A histidine is the residue to learn first at this site. It sits on a helix of the target, a YlxR family protein from Bacillota, and it can offer a binder both a flat aromatic surface and a polar ring. The binder is a nanobody, numbered here straight along the chain. All structures and binding effects below are computed estimates, and only experiments could confirm them.

Target sequence: MRPKHVPVRTCIGCQMRRPKREMIRIVRTPKGEVMVDPTGKRSGRGTYICPVLECLETAFKKNRLGGALDCSIGEEDMKRLRTELEERIHELTIKGPTGGRG
Starting binder: QVQLQESGGGLVQAGGSLRLSCAASGTIDFLRFMGWYRQAPGKERELVAGISPGGMTEYADSVKGRFTISRDNAKNTVYLQMNSLKPEDTAVYYCAVAVVSRESLGKPNWYWGQGTQVTVSS

Predicted starting complex, target first:
């Protein structure tokens, strides 16, 4: 059950507002590193994306991540982030011994 | 709703090959996963191979190097090429897909095929 006061954020892919706990956070840390933040607890400037490929693809195609994090992101970091996001989406697609009876 | 059409199972001698197919149709908002699970009598259902819409693959250790999963992006179809089959591969193989809706992105809905028997004789 979701508390009524849970903060909402805008997905940089589809622009819909949702509770932040239902999305994947991407963070720029104080050291300037950009990474997926699975727990939502890392320090730094964050942005959010829905856990679906369509939102991932739109955000990368339109190069929205750098603007949302107020930084330049190089091509190698973009490739790494895409891989990390795909891995996170997979993790959120529940996998048990019985094949994801969620 | 999503329907799955499976094909390709059967009886084969050890060392042989089979190719499984599974086509997903119906109302598919956001695909998160397609894959194959198997269940032998008295055992838990286990993941055999999975593939994300972006092409990332996963395999059970017991089938790595022998099985290859692939998909046809245009037809929502997943294939499992099974080579060098062993009697231990005997099981019912289930196609599985995970889909999320526009209203509920946090919780995937799983759809399962009816299962197809693969029997590998020595």
């Amino acid at each position: 059950m979701r508390p009524k006061h849970v903060p909402v954020r805008t997905c940089i892919g589809c622009q819909m507002r949702r509770p932040k706990r239902e999305m994947i956070r991407i963070v720029r840390t104080p050291k300037g590193e950009v990474m997926v933040d699975p727990t939502g607890k890392r320090s730094g400037r964050g942005t959010y994306i829905c856990p679906v490929l369509e939102c991932l693809e739109t955000a990368f195609k339109k190069n929205r991540l750098g603007g949302a994090l107020d930084c330049s992101i190089g091509e190698e970091d973009m490739k790494r982030l895409r891989t990390e996001l795909e891995e996170r989406i997979h993790e959120l697609t529940i996998k048990g011994p019985t094949g994801g009876r969620g | 709703q999503v329907q799955l059409q499976e094909s390709g199972g059967g009886l084969v001698q050890a060392g042989g090959s089979l190719r499984l197919s599974c086509a997903a149709s119906g109302t598919i908002d956001f695909l998160r996963f397609m894959g194959w699970y198997r269940q032998a009598p008295g055992k838990e259902r286990e993941l055999v191979a999975g593939i994300s819409p972006g092409g990332m693959t996963e395999y059970a250790d017991s089938v790595k190097g022998r099985f290859t999963i692939s998909r046809d992006n245009a037809k929502n179809t997943v294939y499992l090429q099974m080579n060098s089959l062993k009697p231990e591969d005997t099981a019912v193989y289930y196609c599985a897909v995970a889909v999320v809706s526009r209203e509920s992105l946090g919780k995937p809905n799983w759809y399962w095929g009816q299962g197809t028997q693969v029997t590998v004789s020595s």

The histidine is His90. In the starting model, the binder's Phe33 (CDR1) and Met56 (CDR2) pack against it, and Glu58 (CDR2) both packs on it and hydrogen-bonds to it. Around it lie nonpolar patches (the target's Val52, Leu53, Ile89 and Ile94), acidic residues (Glu22, Glu54, Glu86, Glu87) and two arginines, Arg18 and Arg101. The binder's Arg32 (CDR1) hydrogen-bonds to the backbone of the target's Pro51 and to Thr93. In CDR3, Arg102 uses its own backbone to hydrogen-bond to Arg18, Leu105 packs on Arg18 and Cys50, Pro108 on Thr93, and Trp110 on Thr93 and Ile94. This design is the first running best.

The first mutant is R32N/R102D, with one change in CDR1 and one in CDR3. The outcome of R32N/R102D for engagement of the target is predicted to be a large loss. Arg32 starts out bonded to Pro51 and Thr93 and packed on Pro51, Ile89 and Thr93, while Arg102 holds Arg18 through its backbone. The model finds no reliable placement for the mutant, so no new contacts can be read. Asparagine is much shorter than arginine and may not reach the same partners. The running best stays as it is.

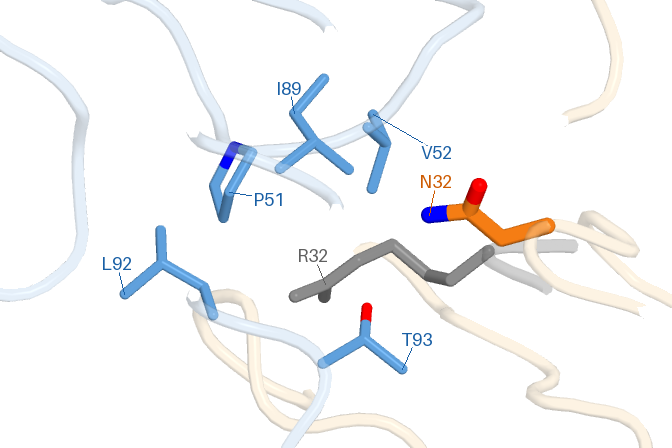
R32N, with the old side chain in gray, the new one in orange and the target's Pro51, Val52, Ile89 and Thr93 in blue, laid onto the earlier design's pose. Throughout, dashed lines are the polar contacts of just the one model drawn; the discussion ignores those that don't recur across predictions.

Next comes R102K/P108R, both in CDR3. The R102K/P108R form of the binder is predicted to grip the target far less tightly. Pro108 had been packing on Thr93, and Arg102 had its backbone bond to Arg18; the mutant's own pose is too uncertain to show what replaces them. P108R puts a long, charged side chain where a compact, nonpolar one sat, which is a plausible source of trouble. Neither mutation is kept.

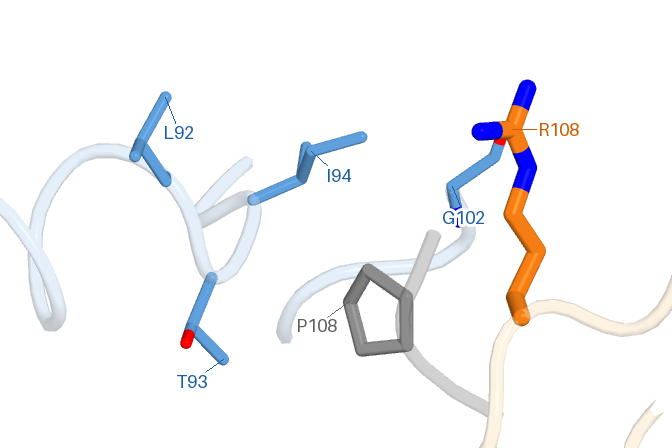
P108R near the target's Thr93 and Ile94, laid onto the earlier design's pose.

D29G/F30Y changes two neighbors in CDR1. As a result of D29G/F30Y, much of the predicted affinity toward the target is lost. Phe30 had packed on the target's Val52 and Glu54, while Asp29 only grazed Glu54. The mutant has no dependable pose, and the old contacts don't explain so large a drop: tyrosine keeps the aromatic ring, and Asp29 had little to lose. The running best is unchanged.

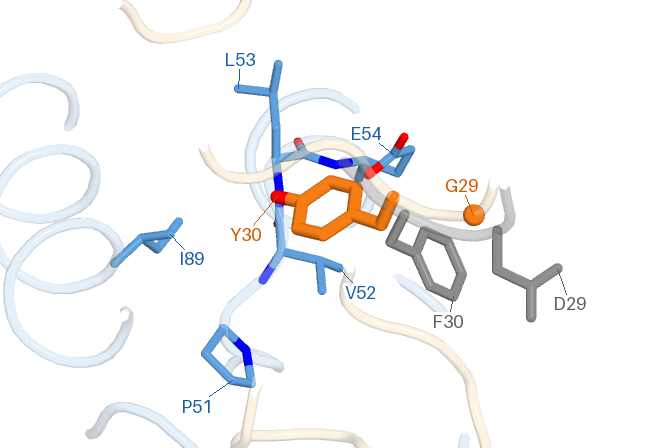
F30Y and D29G beside the target's Val52, Leu53 and Glu54, laid onto the earlier design's pose.

The next mutant carries three mutations, R32Q/L105W/W110D. Of the two, the running best and the R32Q/L105W/W110D variant, the better predicted binder of the target is the running best, by a plain margin. Arg32 had its bonds to Pro51 and Thr93, Leu105 its packing on Arg18 and Cys50, and Trp110 its packing on Thr93 and Ile94. None of the three can be followed into the mutant, whose placement is unreliable. W110D trades a large aromatic surface for a small charged group, which probably hurts beside Ile94, though the three mutations can't be separated. All are dropped.

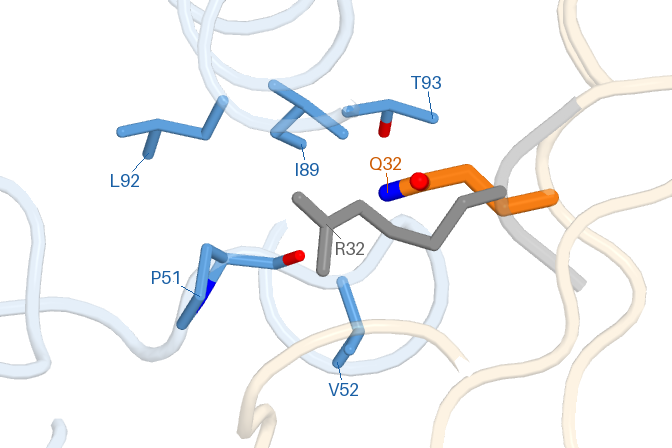
R32Q near the target's Pro51, Val52, Ile89 and Thr93, laid onto the earlier design's pose.

R32W/E58S pairs a CDR1 mutation with one in CDR2. For the R32W/E58S variant, we'd expect binding to be far weaker than the running best's. Arg32 is again the residue bonded to Pro51 and Thr93, and Glu58 is the one bonded to and packed on His90. With no trustworthy pose, their replacements can't be traced. Tryptophan is a bulky, rigid stand-in for a long, flexible polar chain and may not fit the same space. The running best carries on unaltered.

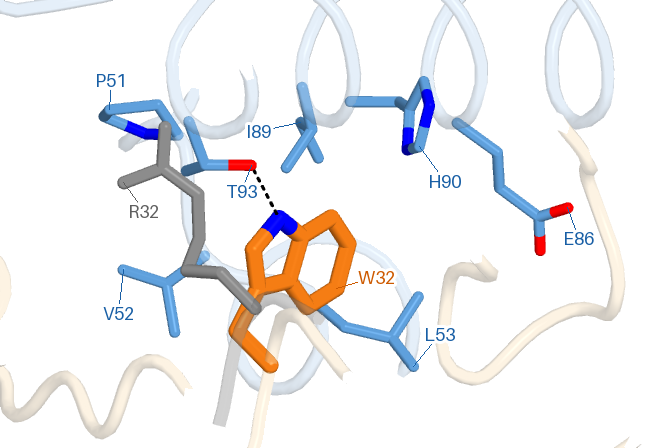
R32W around the target's Pro51, Val52, Ile89 and Thr93.

F33R/E58D changes two residues that both meet His90. Scoring F33R/E58D suggests much poorer binding to the target. Phe33 had packed on the histidine, and Glu58 had packed on it and bonded to it. The mutant's pose is unresolved. F33R removes an aromatic ring from beside another aromatic ring and puts a charge there, a likely cost, but the pair leaves the blame shared. Both mutations are discarded.

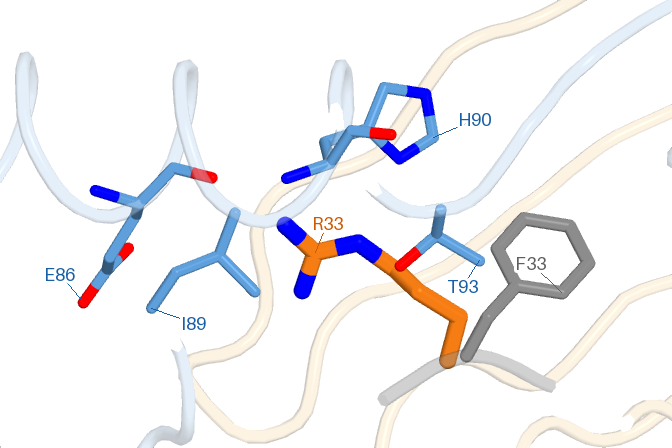
F33R facing the target's His90, with Ile89 and Thr93 nearby, laid onto the earlier design's pose.

F33Q/W110Y follows, in CDR1 and CDR3. The outcome of F33Q/W110Y for engagement of the target is predicted to be another large loss. Before the change, Phe33 packs on His90, and Trp110 packs on Thr93 and Ile94; afterward no pose can be relied on. Both mutations reduce nonpolar surface, since glutamine is polar and tyrosine is smaller than tryptophan, and that may be the common thread. The starting design is still the running best.

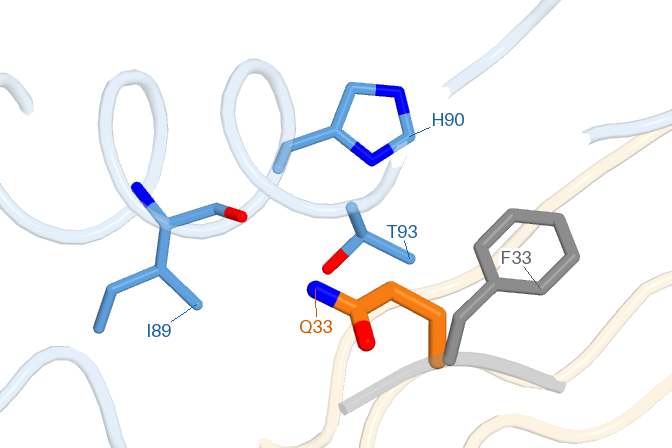
F33Q by the target's Ile89, His90 and Thr93, laid onto the earlier design's pose.

In R32Q/G106S, the CDR1 arginine becomes glutamine and a CDR3 glycine becomes serine. The R32Q/G106S form of the binder is predicted to grip the target more tightly. Gln32 keeps the hydrogen bond to the backbone of Pro51 and packs on Val52 and Thr93, giving up the bond to Thr93 and the packing on Pro51 and Ile89. Ser106 packs on Glu22, where Gly106 had no lasting contact, while Trp110 loses its hold on Thr93. Glutamine seems long and polar enough to keep the key bond without a charge, though the share owed to G106S is unknown. Both mutations are carried forward.

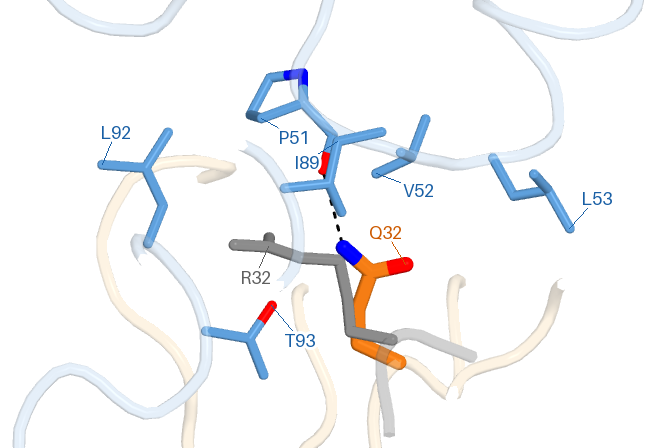
R32Q at the target's Pro51, Val52, Ile89 and Thr93.

G54I/W110S is built on that new running best. As a result of G54I/W110S, predicted affinity toward the target is plainly lost. Ile54 (CDR2) now packs on Glu86 and His90, where Gly54 had little contact. Trp110, which packed on Ile94 and Gly99, gives way to a serine that packs only on Pro97. The binder shifts: Phe33 gains Lys95 and Gly96, the binder's Pro53 gains Thr93, and Gln32 loses its bond to Pro51 and its packing on Val52 and Thr93. Serine is probably too small to fill tryptophan's place. Neither mutation is kept.

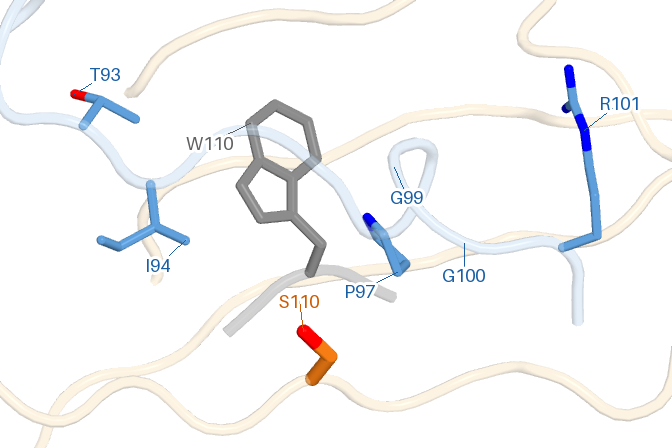
W110S among the target's Ile94, Pro97, Gly99 and Arg101.

P53D/R102Y changes CDR2 and CDR3. Of the two, the running best and the P53D/R102Y variant, the better predicted binder of the target is the running best, and by a wide margin. The binder's Pro53 had packed on the target's Leu53, and Arg102 had its backbone bond to Arg18. The mutant can't be placed with any certainty. An acidic side chain is a poor match for a leucine, which may account for part of the loss. The running best stands.

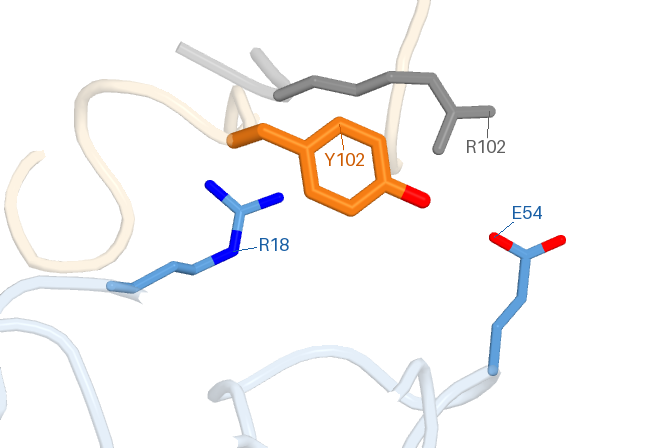
R102Y near the target's Arg18 and Glu54, laid onto the earlier design's pose.

A98E/P108H alters two CDR3 positions near Thr93. For the A98E/P108H variant, we'd expect binding to be about on par with the running best's. Glu98 merely brushes Thr93, as Ala98 did, and His108 loses the packing that Pro108 had there. The binder moves a little: Phe33 trades His90 for Thr93, Gln32 lets go of Val52, and the binder's Ser52 picks up a hydrogen bond and packing on His90. These gains and losses may roughly cancel. With no improvement, neither mutation is carried forward.

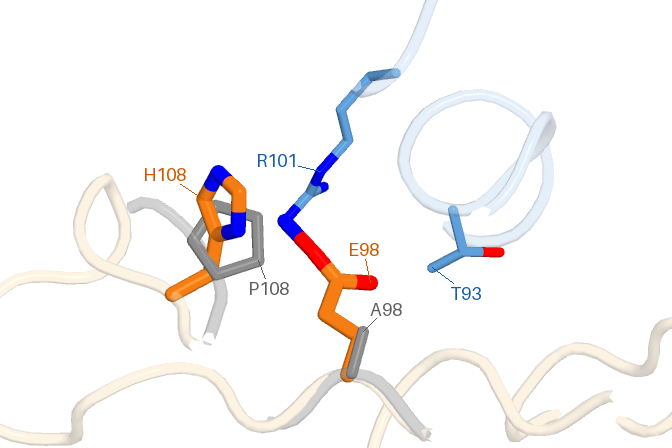
P108H and A98E near the target's Thr93 and Arg101, with the old binder laid onto the new pose.

F30Y/M56F puts tyrosine at position 30 again, now beside a CDR2 change. Scoring F30Y/M56F suggests better binding to the target. Tyr30 still packs on Val52 but no longer on Glu54. Met56 had packed on Glu86 and Glu87; Phe56 packs on Glu87 and His90. An aromatic ring against the histidine is a sensible source of the gain, though F30Y came along with it. Both mutations join the running best.

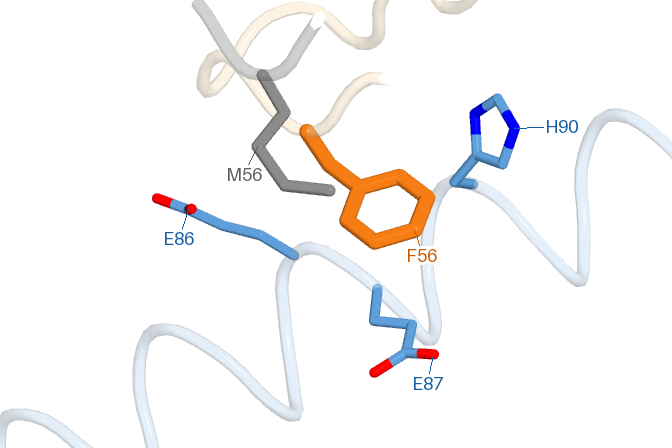
M56F beside the target's Glu86, Glu87 and His90.

S52M/P108V enlarges a CDR2 residue and replaces the CDR3 proline. The outcome of S52M/P108V for engagement of the target is predicted to be an improvement. Ser52 had only grazed Glu86 and His90, while Met52 packs on Ile89 and His90. Val108 packs on Thr93, which Pro108 had barely reached. The pose also shifts, so that Ser104 hydrogen-bonds to Glu22 and Leu105 does so through its backbone, while Gln32 gives up Thr93. More nonpolar surface near Ile89 probably helps, but the two mutations aren't separated. Both are kept.

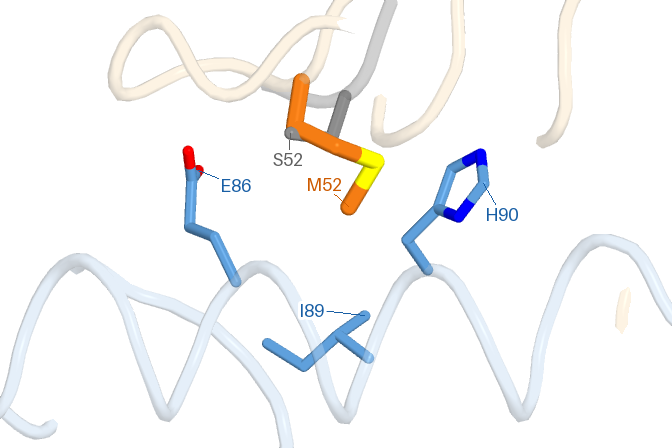
S52M over the target's Glu86, Ile89 and His90.

E58D/V100L/S104N combines one CDR2 mutation with two in CDR3. The E58D/V100L/S104N form of the binder is predicted to grip the target more tightly. Asp58 still packs on His90 but loses the hydrogen bond Glu58 made. Leu100 lightly touches Pro51 and Val52, where Val100 had no steady contact, and Asn104 only skims Glu22, to which Ser104 had bonded. On paper more is given up than gained, so the contacts don't explain this improvement. All three mutations are carried forward.

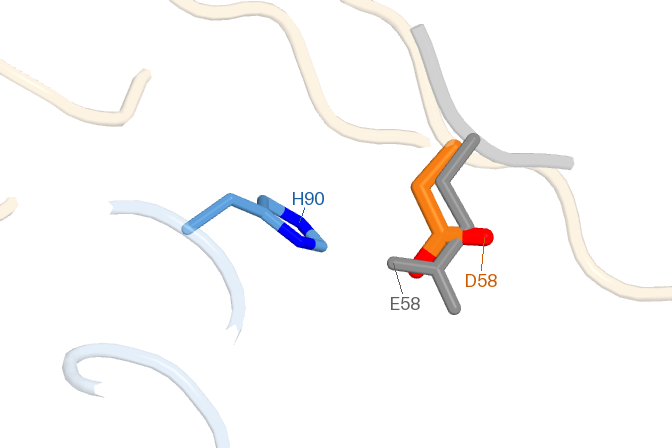
E58D against the target's His90.

Y30F/L105M returns position 30 to phenylalanine and swaps one nonpolar CDR3 residue for another. As a result of Y30F/L105M, predicted affinity toward the target is neither gained nor lost to any real degree. Phe30 packs on Val52 but drops the Glu54 contact that Tyr30 had regained. Met105 keeps everything Leu105 had: packing on Arg18, Glu22, Cys50 and Pro51, and the backbone bond to Glu22. Ser106 also packs on Glu22. Similar size and polarity probably make these swaps interchangeable. The running best keeps Tyr30 and Leu105.

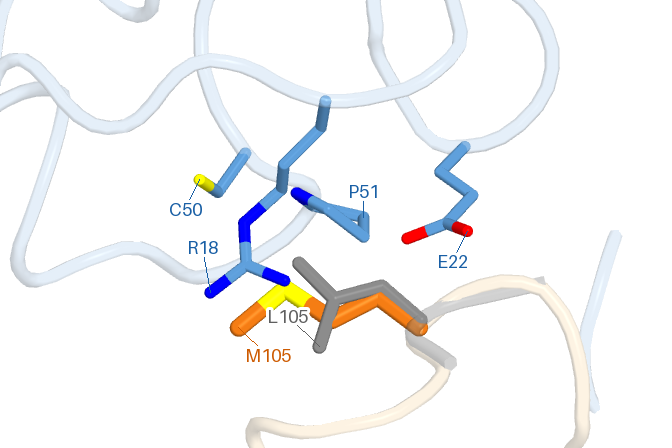
L105M among the target's Arg18, Glu22, Cys50 and Pro51.

F33R/R102Y revisits two positions together. Of the two, the running best and the F33R/R102Y variant, the better predicted binder of the target is the running best, by a large margin. This time there is a pose to read. Phe33 had packed on His90 and Ile94; Arg33 packs on His90 and hydrogen-bonds to it, but leaves Ile94. Tyr102 keeps the backbone bond to Arg18. The binder shifts, Trp110 gains Pro97, Arg45 (framework) loses Arg101 and Leu105 loses Glu22. A new hydrogen bond apparently doesn't repay the lost aromatic surface. Both mutations are dropped.

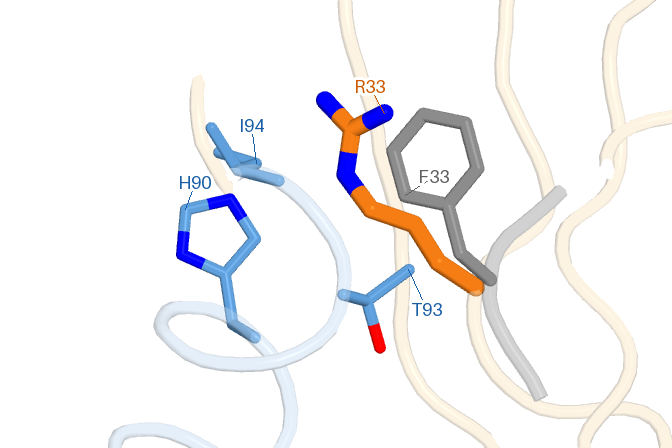
F33R at the target's His90, Thr93 and Ile94.

P53D/A98R pairs a CDR2 mutation with one in CDR3. For the P53D/A98R variant, we'd expect binding to be far weaker than the running best's. The binder's Pro53 had only skirted Glu86, and Ala98 had done little more at Thr93; the mutant's pose is too unsure to show what follows. Asp53 would bring a negative charge near the acidic Glu86, a likely penalty, while A98R adds a long charged chain whose effect isn't isolated. The running best is unchanged.

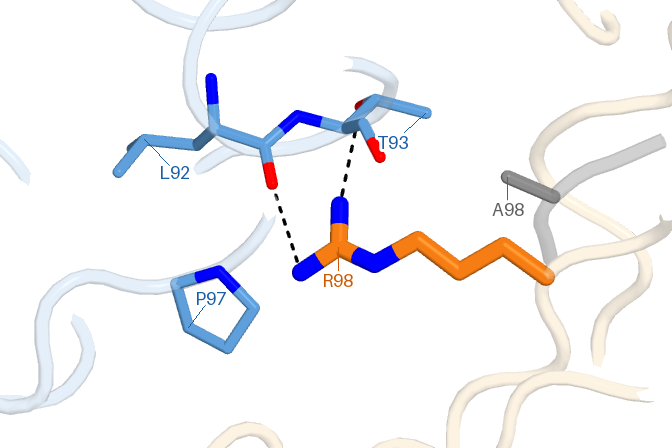
A98R near the target's Leu92, Thr93 and Pro97.

The overall best is therefore the design that emerged from E58D/V100L/S104N. It carries F30Y, R32Q, S52M, M56F, E58D, V100L, S104N, G106S and P108V, and is predicted to bind far better than the starting design.

Final binder: QVQLQESGGGLVQAGGSLRLSCAASGTIDYLQFMGWYRQAPGKERELVAGIMPGGFTDYADSVKGRFTISRDNAKNTVYLQMNSLKPEDTAVYYCAVAVLSRENLSKVNWYWGQGTQVTVSS

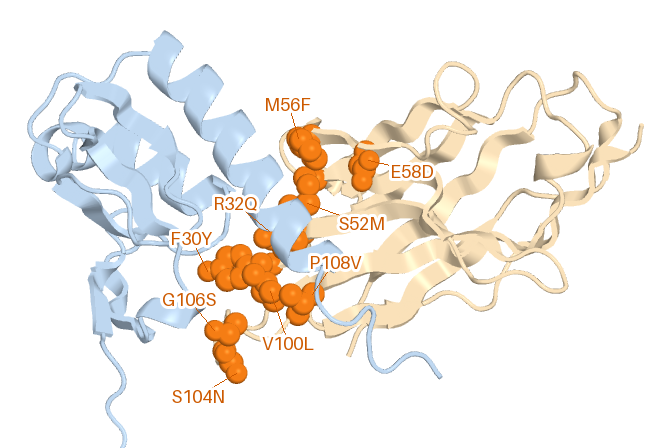
The whole final complex, with the target in pale blue, the binder in pale orange and the side chains that differ from the start as orange spheres.

What the predictions favor is a nonpolar, largely aromatic surface around His90. Position 33 should stay phenylalanine: arginine and glutamine appear only in heavy losses, though always with a partner mutation. Phenylalanine at 56 and methionine at 52 suit the neighboring helix surface, and position 30 accepts either tyrosine or phenylalanine. At 58, aspartate works without a hydrogen bond to His90.

Position 32 wants a long, neutral, polar side chain that can bond to the backbone of Pro51. Glutamine does this, while asparagine and tryptophan appear only in losing pairs. In CDR3, tryptophan at 110 looks important, since aspartate, tyrosine and serine all come with losses; in the final model it packs on Thr93 and Thr98 and bonds to the backbone of Pro97. Position 105 takes leucine or methionine, and 108 favors a compact nonpolar residue such as valine.

Avoid aspartate at 53, near Leu53 and Glu86, and be wary of added charge at 98 and 108, where arginine appears only in large losses. Keep arginine at 102, but with doubt: its contact with Arg18 runs through the backbone, and every replacement was tested alongside another mutation. Glycine at 54 is also worth keeping, as its backbone bonds to Glu86 in the final model. One open question is the binder's Arg45, which packs close to the like-charged Arg101 and was never varied.